A binder for this site on Protein LURP-one-related 12, from flowering plants, has to satisfy two kinds of chemistry at once. The target's strands offer a tryptophan, a tyrosine, a leucine and a valine to bury, but around them lie lysines and a small polar loop, which need water or hydrogen-bonding partners.

The target sequence is: MRRTRVHEEPKLASDVPISKGFSTANKLTIWQKSLLFNGRGYTVYDNSTGELIFRVDNYASDWRVEMFLMDSTGNVLFTIKRSRKKLSFLERWEVFRGEVKDQGKPFIKATKAFGVASCKVSSAAGDEYEMRWSAQEGWSRIYQMPVGTLLVAEVNRKLGKATPGFLLGKDVYSLSVYPGMDQSTAMALVMINDAMR

The starting design, a helical minibinder of 88 residues, is: MTVRRLAAKILFGEEVELSEVERLLRLYKKFAKDKSVYRELERIVEEHKRRNPDNPEVMSKESLREIQQVLFENFSFSELFEALEKAE

This is the structural model for those sequences.
Amino acid sequence: MRRTRVHEEPKLASDVPISKGFSTANKLTIWQKSLLFNGRGYTVYDNSTGELIFRVDNYASDWRVEMFLMDSTGNVLFTIKRSRKKLSFLERWEVFRGEVKDQGKPFIKATKAFGVASCKVSSAAGDEYEMRWSAQEGWSRIYQMPVGTLLVAEVNRKLGKATPGFLLGKDVYSLSVYPGMDQSTAMALVMINDAMR
Amino acid sequence: MTVRRLAAKILFGEEVELSEVERLLRLYKKFAKDKSVYRELERIVEEHKRRNPDNPEVMSKESLREIQQVLFENFSFSELFEALEKAE
């Protein structure tokens, strides 16, 4: 029996989807330079322990973009490649496990239409995500599909509101990864998102 | 609190106590050869106390951001952590 009643309460209880909003996210810090255009890496730390979790290297040019996500010791977890096809009104990225770049099958594909600030992601396991972002405000959010309202990861700028030339190449972002989302997968999607901007 | 966790809290956190910043400064002083960064951090701490005489125990958001900015400008996290660990 509901407690009602005053009808004004219905809005609170049951229709609020379990935004228990209090699922504890694991928080990481991304210490980024202008990596994807200068061939430099960046590092990712666990906020509570200060432990290095990931390293990132990239090799980018106009016709070749290849990025590596590594663990703290430099073992390559994922190779992330831009896929160029004819009819290139779509930007596509593929994620491969390990260093196998030409012979492996991607386990994640990400596709963005030109001019749109969102990206559709599918995995070989059948998971689907959508990334949405604001370059001006410096956030990115990853939602699990098909509902499109379950937030599984998000990125926000923490430092680096740089006046041009002031903190050149030093940006700091927070990455929150909610339970159920793999941290390394979330980080790979963030790397793709950064490259798509 | 370990030195790594102290450094992480100061660099990545949003709520930091004055005593935690002062501990970082004491450790930093032990290894700093050029005292200019130390004096800048110390100046920020003293200004925080002057501006917040009634509640100095928690770093104001402005002062914490200034400290974070100085540290980011002068160190990678690895450099800072390794130096602080040796000083402890």
């Amino acid at each position: 029996m509901r407690r009602t009643r005053v009808h004004e309460e219905p809005k609170l209880a049951s229709d609020v989807p379990i935004s228990k909003g209090f699922s504890t996210a694991n928080k990481l810090t991304i210490w980024q330079k202008s990596l994807l255009f200068n061939g430099r890496g960046y590092t990712v730390y666990d906020n509570s322990t200060g432990e290095l979790i990931f390293r990132v290297d990239n090799y980018a040019s106009d016709w070749r973009v290849e990025m590596f996500l590594m663990d703290s010791t430099g073992n390559v977890l994922f190779t992330i490649k831009r896929s160029r096809k004819k009819l290139s009104f779509l930007e596509r990225w593929e994620v491969f496990r390990g260093e196998v770049k030409d012979q492996g099958k991607p386990f994640i594909k990400a596709t963005k239409a030109f001019g749109v600030a969102s990206c559709k992601v599918s995995s070989a396991a059948g998971d689907e995500y959508e990334m949405r972002w604001s370059a001006q405000e410096g956030w990115s959010r990853i939602y699990q599909m098909p509902v499109g309202t379950l937030l599984v990861a998000e990125v926000n700028r923490k430092l680096g509101k740089a006046t041009p030339g002031f903190l050149l190449g030093k940006d700091v972002y927070s990455l929150s990864v909610y339970p159920g989302m793999d941290q390394s997968t979330a980080m790979a999607l963030v790397m793709i998102n950064d490259a798509m901007r | 609190m370990t030195v790594r966790r102290l450094a992480a809290k100061i660099l990545f956190g949003e709520e930091v106590e004055l005593s935690e910043v002062e501990r970082l400064l004491r450790l930093y002083k032990k290894f700093a050869k050029d005292k200019s960064v130390y004096r800048e951090l110390e100046r920020i701490v003293e200004e925080h106390k002057r501006r917040n005489p009634d509640n100095p125990e928690v770093m104001s958001k402005e002062s914490l951001r200034e400290i974070q900015q100085v540290l980011f400008e002068n160190f990678s996290f690895s450099e800072l952590f390794e130096a602080l660990e040796k000083a402890e």

At the outset, the binder's helix 1 meets the target's loop from N47 to G50. Binder F72, in helix 4, rests against target W31, L159 and V172, and helix 5 reaches target W31 and Y45. Each round edits the working design, the best binder so far. All structures and effects here come from computation and interface scoring, not from experiment.

Round 1 tries R65K in helix 4, where the arginine lies against target L159. The score is essentially unchanged, and the working design keeps its arginine. The lysine only grazes target K158, which suggests that the leucine contact contributes little.

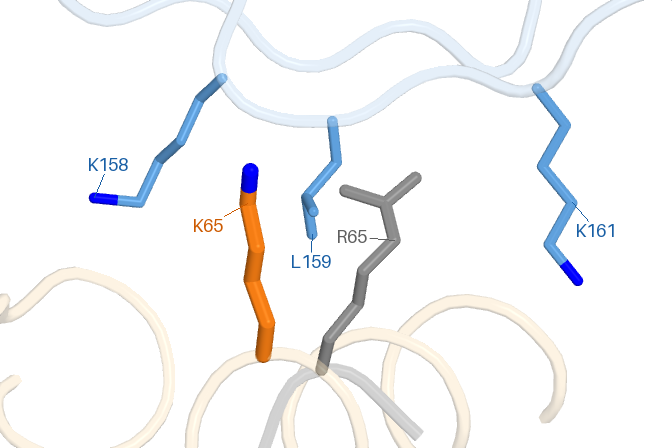
R65K beside target K158, L159 and K161, with the old side chain in gray, the new one in orange and target residues in blue. The close-ups each come from a single predicted structure, whose polar contacts are dashed; the description keeps to bonds found in a majority of the models.

Round 2 combines R4E+S78A. In helix 1, R4 presses on target T49 and G50 and hydrogen-bonds to the G50 backbone, while S78, in helix 5, brushes target Y45. The pair is inferior by the score and yields no reliable pose. Glutamate cannot donate arginine's hydrogen bond, a plausible cost, though either edit could be responsible.

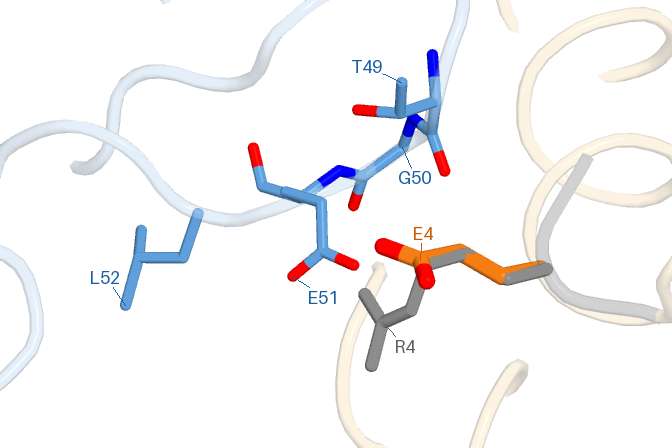
R4E overlaid on the earlier design's pose, near target T49, G50, E51 and L52.

In round 3, F77Y adds a hydroxyl to the helix 5 ring that sits against target W31 and Y45. The modelled interface deteriorates, and the binder's placement becomes uncertain. There may be little room here for a longer, more polar aromatic group.

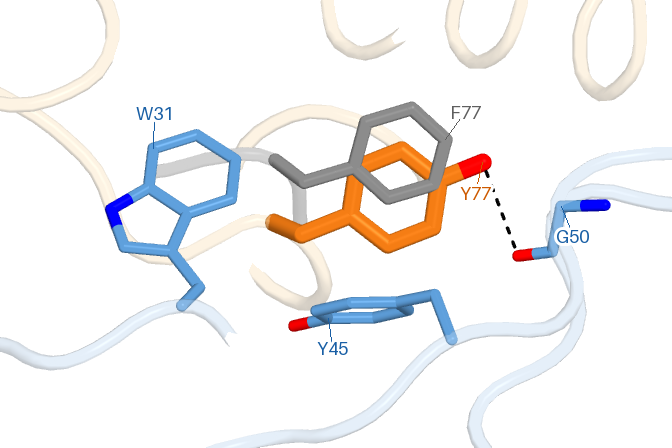
F77Y with target W31, Y45 and G50.

Round 4 makes F12V in helix 1. The phenylalanine nestles against target T29, Y45 and N47, and its backbone hydrogen-bonds to target K158. This variant scores as inferior, with no dependable pose. Valine is probably too short to cover the same surface.

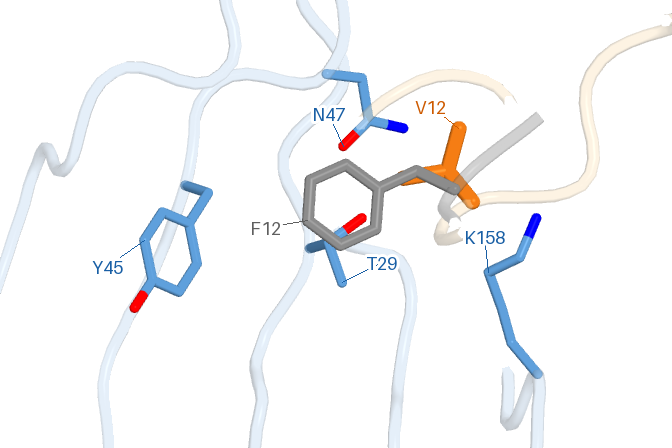
F12V overlaid on the earlier pose, among target T29, Y45, N47 and K158.

Round 5, F12M+E73Q, replaces the same ring along with a helix 4 glutamate whose backbone hydrogen-bonds to target K170. Again the modelled interface deteriorates, and no clear arrangement emerges. Flexible methionine may be a poor substitute for a flat ring, but its effect cannot be separated from the loss of the acid.

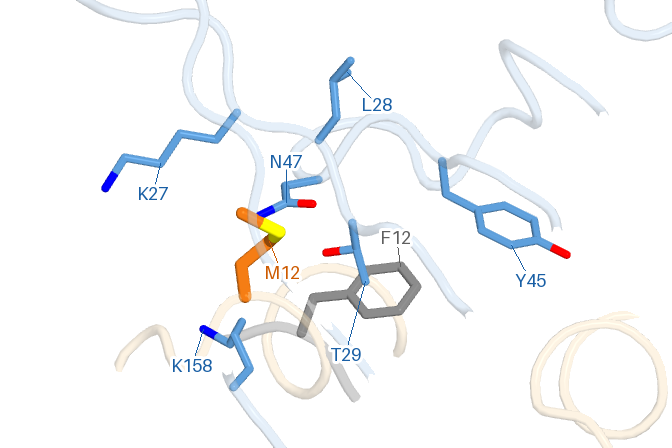
F12M overlaid on the earlier pose, with target residues including T29, Y45, N47 and K158.

Round 6 brings S76D+F77V. S76, in the loop before helix 5, lightly touches target W31, and F77 leans on target W31 and Y45. The modelled interface improves greatly, and both edits enter the working design.

D76 now lies against target K33, and V77 still reaches both aromatics. Binder S78 gains a hydrogen bond to target Y45, while binder E73 loses its backbone bond to target K170. The acid may suit the nearby lysine, and the smaller valine may let the helix settle closer, but neither edit can be credited alone.

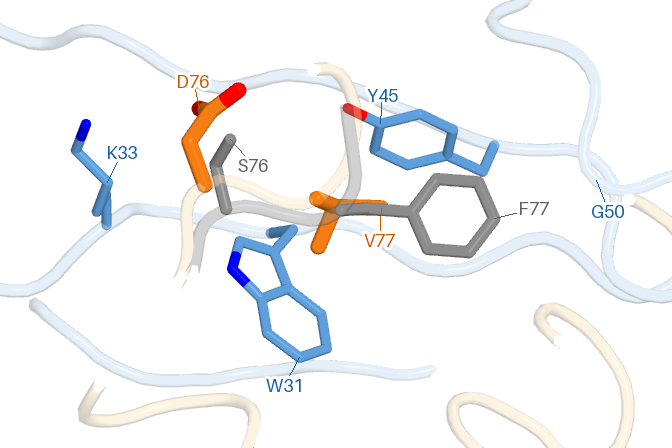
S76D+F77V with target W31, K33, Y45 and G50.

Round 7 tests V21I+E73D, in helices 2 and 4. Neither old residue has a steady target contact at this stage. The result is superior by the score, so both edits are carried forward. I21 still makes no lasting contact, and D73 just reaches target K170. These contacts do not explain the gain.

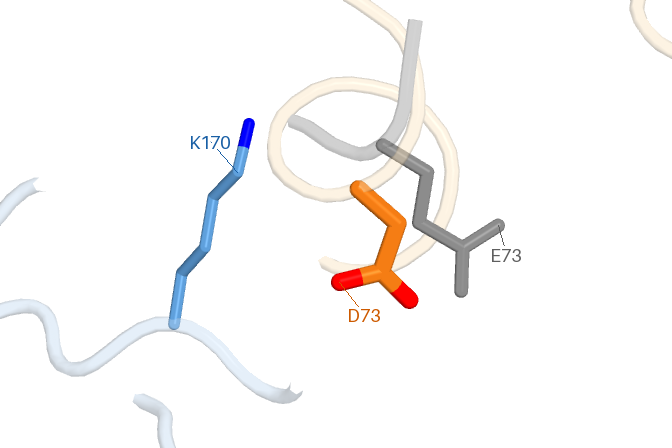
E73D beside target K170.

In round 8, E14Q removes the charge from a binder loop residue that skims target K158. The modelled interface deteriorates sharply, leaving no trustworthy pose. Attraction to the lysine may matter even without close packing, although so light a contact hardly accounts for so large a loss.

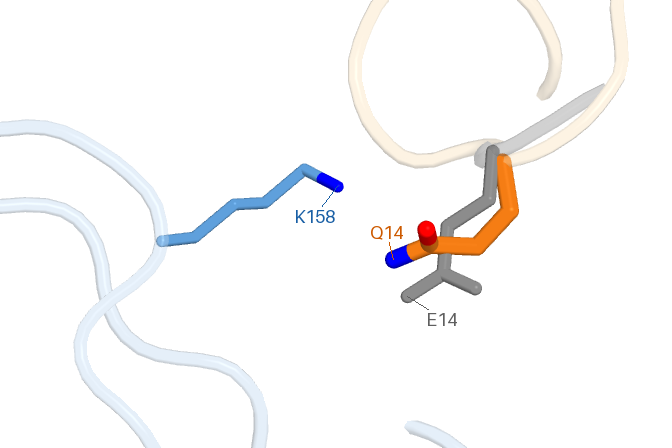
E14Q overlaid on the earlier pose, next to target K158.

Round 9 makes V77P at the start of helix 5, where valine contacts target W31 and Y45. The variant is superior by the score, and proline joins the working design. It touches the same two rings. Proline often stacks well on aromatics and is comfortable in a helix's first turn, so it may supply compact packing while steadying the backbone.

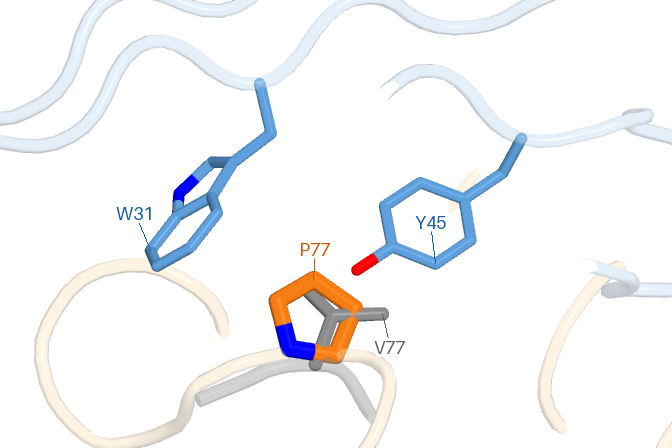
V77P with target W31 and Y45.

Round 10 pairs A8K+D76T. A8, in helix 1, sits just within reach of target N47, T49 and G50, and D76 now rests on target W31. By the score the pair is far inferior, and the binder cannot be placed with confidence. Lysine may crowd the target loop, threonine may forfeit a useful charge, or both.

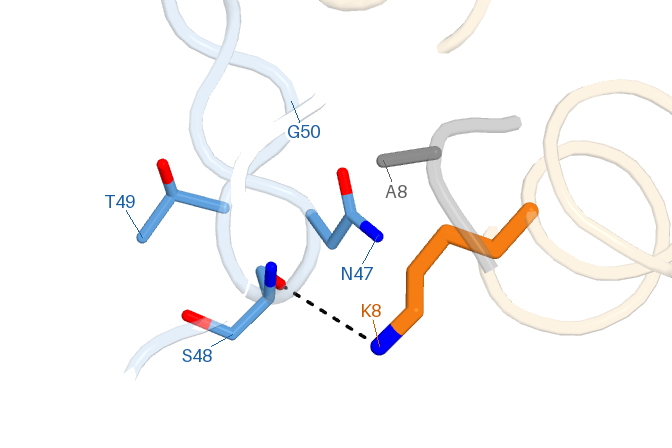
A8K facing target N47, S48, T49 and G50.

With R65Q, round 11 returns to the helix 4 arginine lying on target L159. The modelled interface holds roughly level, and the working design stays as it is. Glutamine makes only a glancing contact with the leucine. Together with the lysine result, this implies a tolerant position.

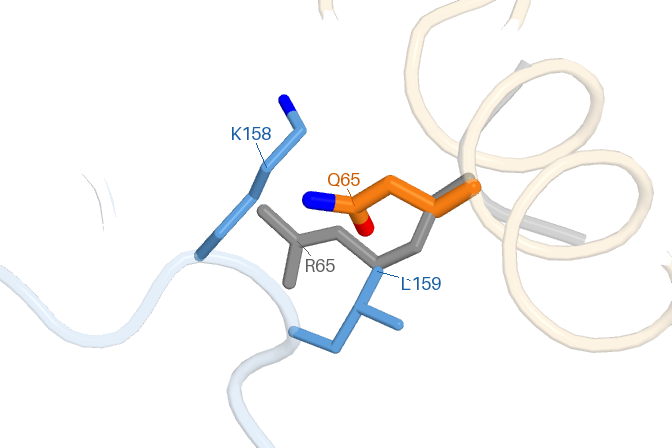
R65Q near target K158 and L159.

Round 12 tries Q69Y+F81S. Q69, in helix 4, grazes target L159 and G160, while F81, in helix 5, covers target G50. The modelled interface deteriorates badly.

Y69 settles on target L159 and hydrogen-bonds to the G160 backbone, but S81 has no steady contact. Binder R4 loses its hold on target T49 and G50, hydrogen bond included, and binder F12 now touches G50. Glycine leaves the backbone open for a flat ring to cover, so removing F81 may unsettle this region by more than the tyrosine can repay. Neither edit is tested alone.

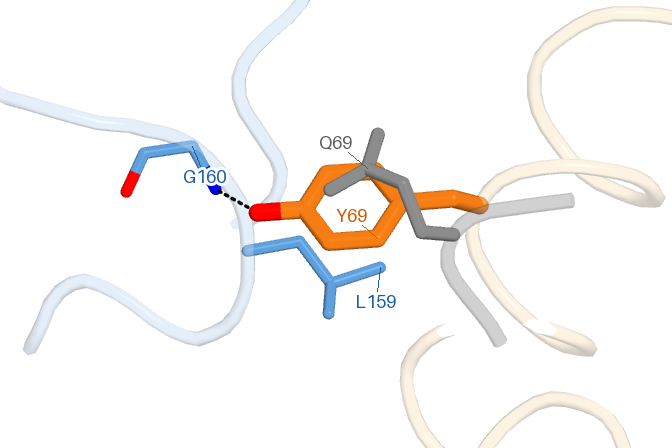
Q69Y with target L159 and G160.

In round 13, D76E lengthens the binder's loop acid that rests on target W31. It proves inferior by the score. The glutamate gives up that packing and merely brushes target Y45. Since the charge is the same, geometry is the likely cause: aspartate's shorter reach may fit better, and it is also well suited to capping the start of a helix.

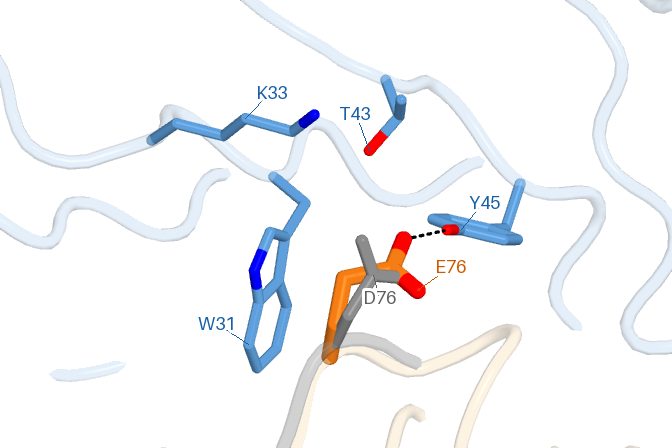
D76E among target W31, K33, T43 and Y45.

Round 14, E14K, reverses the charge of the binder loop residue that lightly touches target K27 and K158. The modelled interface deteriorates, and K14 finds no stable partner. Both replacements at this position point to a preference for an acid near these lysines. Charge alone does not explain why neutral glutamine suffers the larger drop, though that comparison uses an earlier working design.

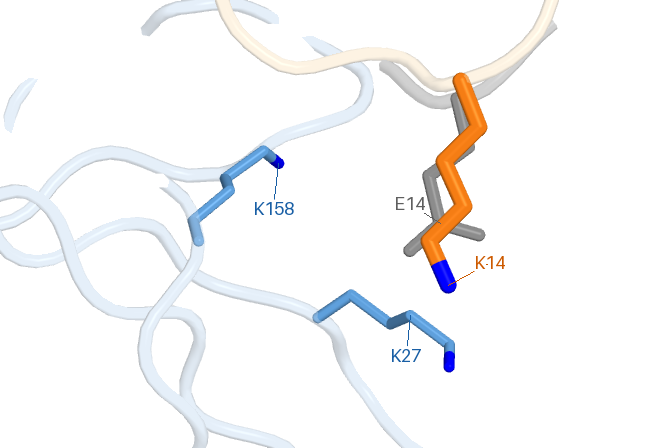
E14K beside target K27 and K158.

Round 15 introduces F12N, putting a small amide in place of the ring against target T29, Y45 and N47. The variant is far inferior by the score and has no well-defined pose. Asparagine probably offers too little nonpolar surface for this patch, and it is also less at home in a helix.

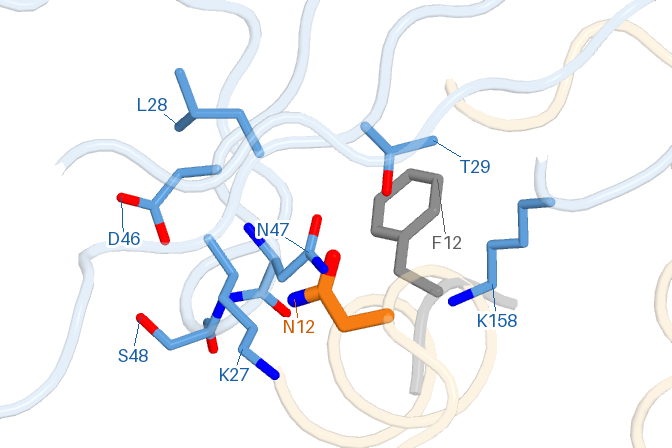
F12N overlaid on the earlier pose, with target residues including T29, D46, N47 and K158.

Round 16 swaps two rings for leucines with F12L+F81L. F12 lies on target T29, Y45 and N47, and F81 on target G50. The modelled interface deteriorates steeply, with no convincing placement of the binder. Hydrophobicity alone seems insufficient at one or both positions, perhaps because branched leucine cannot reproduce a broad, flat face.

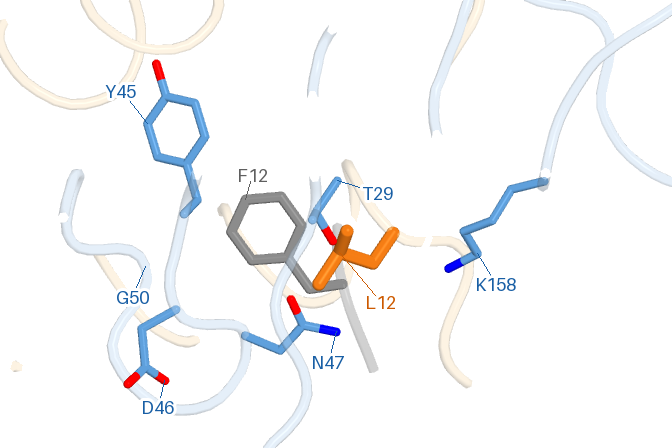
F12L with target T29, Y45, D46, N47, G50 and K158.

Round 17 combines G13I+D76E, both in binder loops. G13 skims target K158, and D76 sits on target W31. The score places this variant far below the working design.

I13 lightly touches target N47 and K158, and this time E76 keeps the contact with target W31 and hydrogen-bonds to target Y45. Binder R5, however, loses its packing on target T49 and its bond to the target's S48 backbone. Isoleucine may distort a turn that relies on glycine's flexibility and so shift helix 1, although D76E already carries a cost on its own.

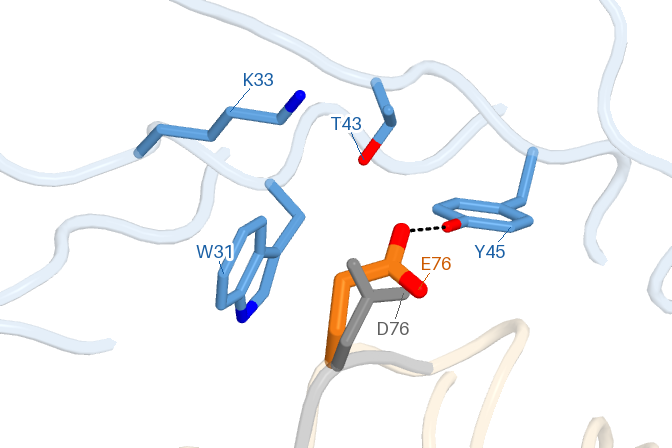
D76E, from the G13I+D76E variant, with target W31, K33, T43 and Y45.

The best design overall is the one from round 9, which differs from the start by V21I+E73D+S76D+F77P. It is far superior to the start by the score, and its interface is predicted with confidence.

Its sequence is: MTVRRLAAKILFGEEVELSEIERLLRLYKKFAKDKSVYRELERIVEEHKRRNPDNPEVMSKESLREIQQVLFDNFDPSELFEALEKAE

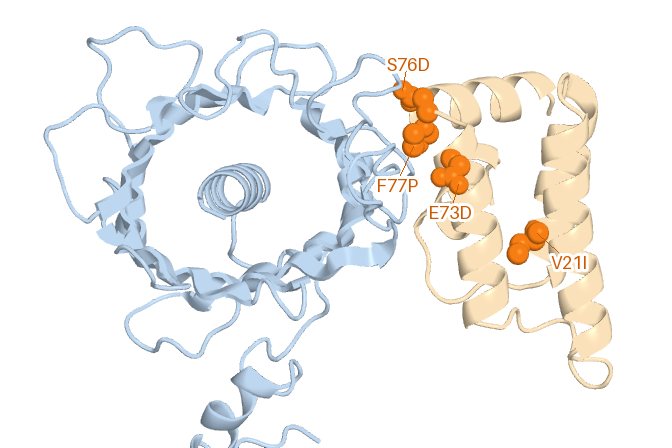
The final complex, with the target in pale blue, the binder in pale orange and the side chains that differ from the start as orange spheres.

The predictions favor a binder that covers the target's polar loop and its aromatic patch together. At the loop, they favor binder arginines R4 and R5 bonding to the target backbone, F12 spread over target T29, Y45 and N47, and F81 over target G50. Of these, F12 has the most direct support. Binder F72 bridges target W31, L159 and V172, but is never varied.

At target W31 and Y45, the preferred arrangement is compact: a short acid at binder position 76, proline at 77 and a hydrogen-bonding serine at 78. Glutamate is favored at binder position 14, near the target's lysines, while position 65 tolerates lysine or glutamine. The predictions argue against a smaller or polar replacement for F12, tyrosine at 77, a longer acid at 76 and loss of the acid at 14. Less certainly, because the evidence comes from paired edits, they also discourage an acid at binder position 4, bulk at 8 or 13, and removal of the ring at 81.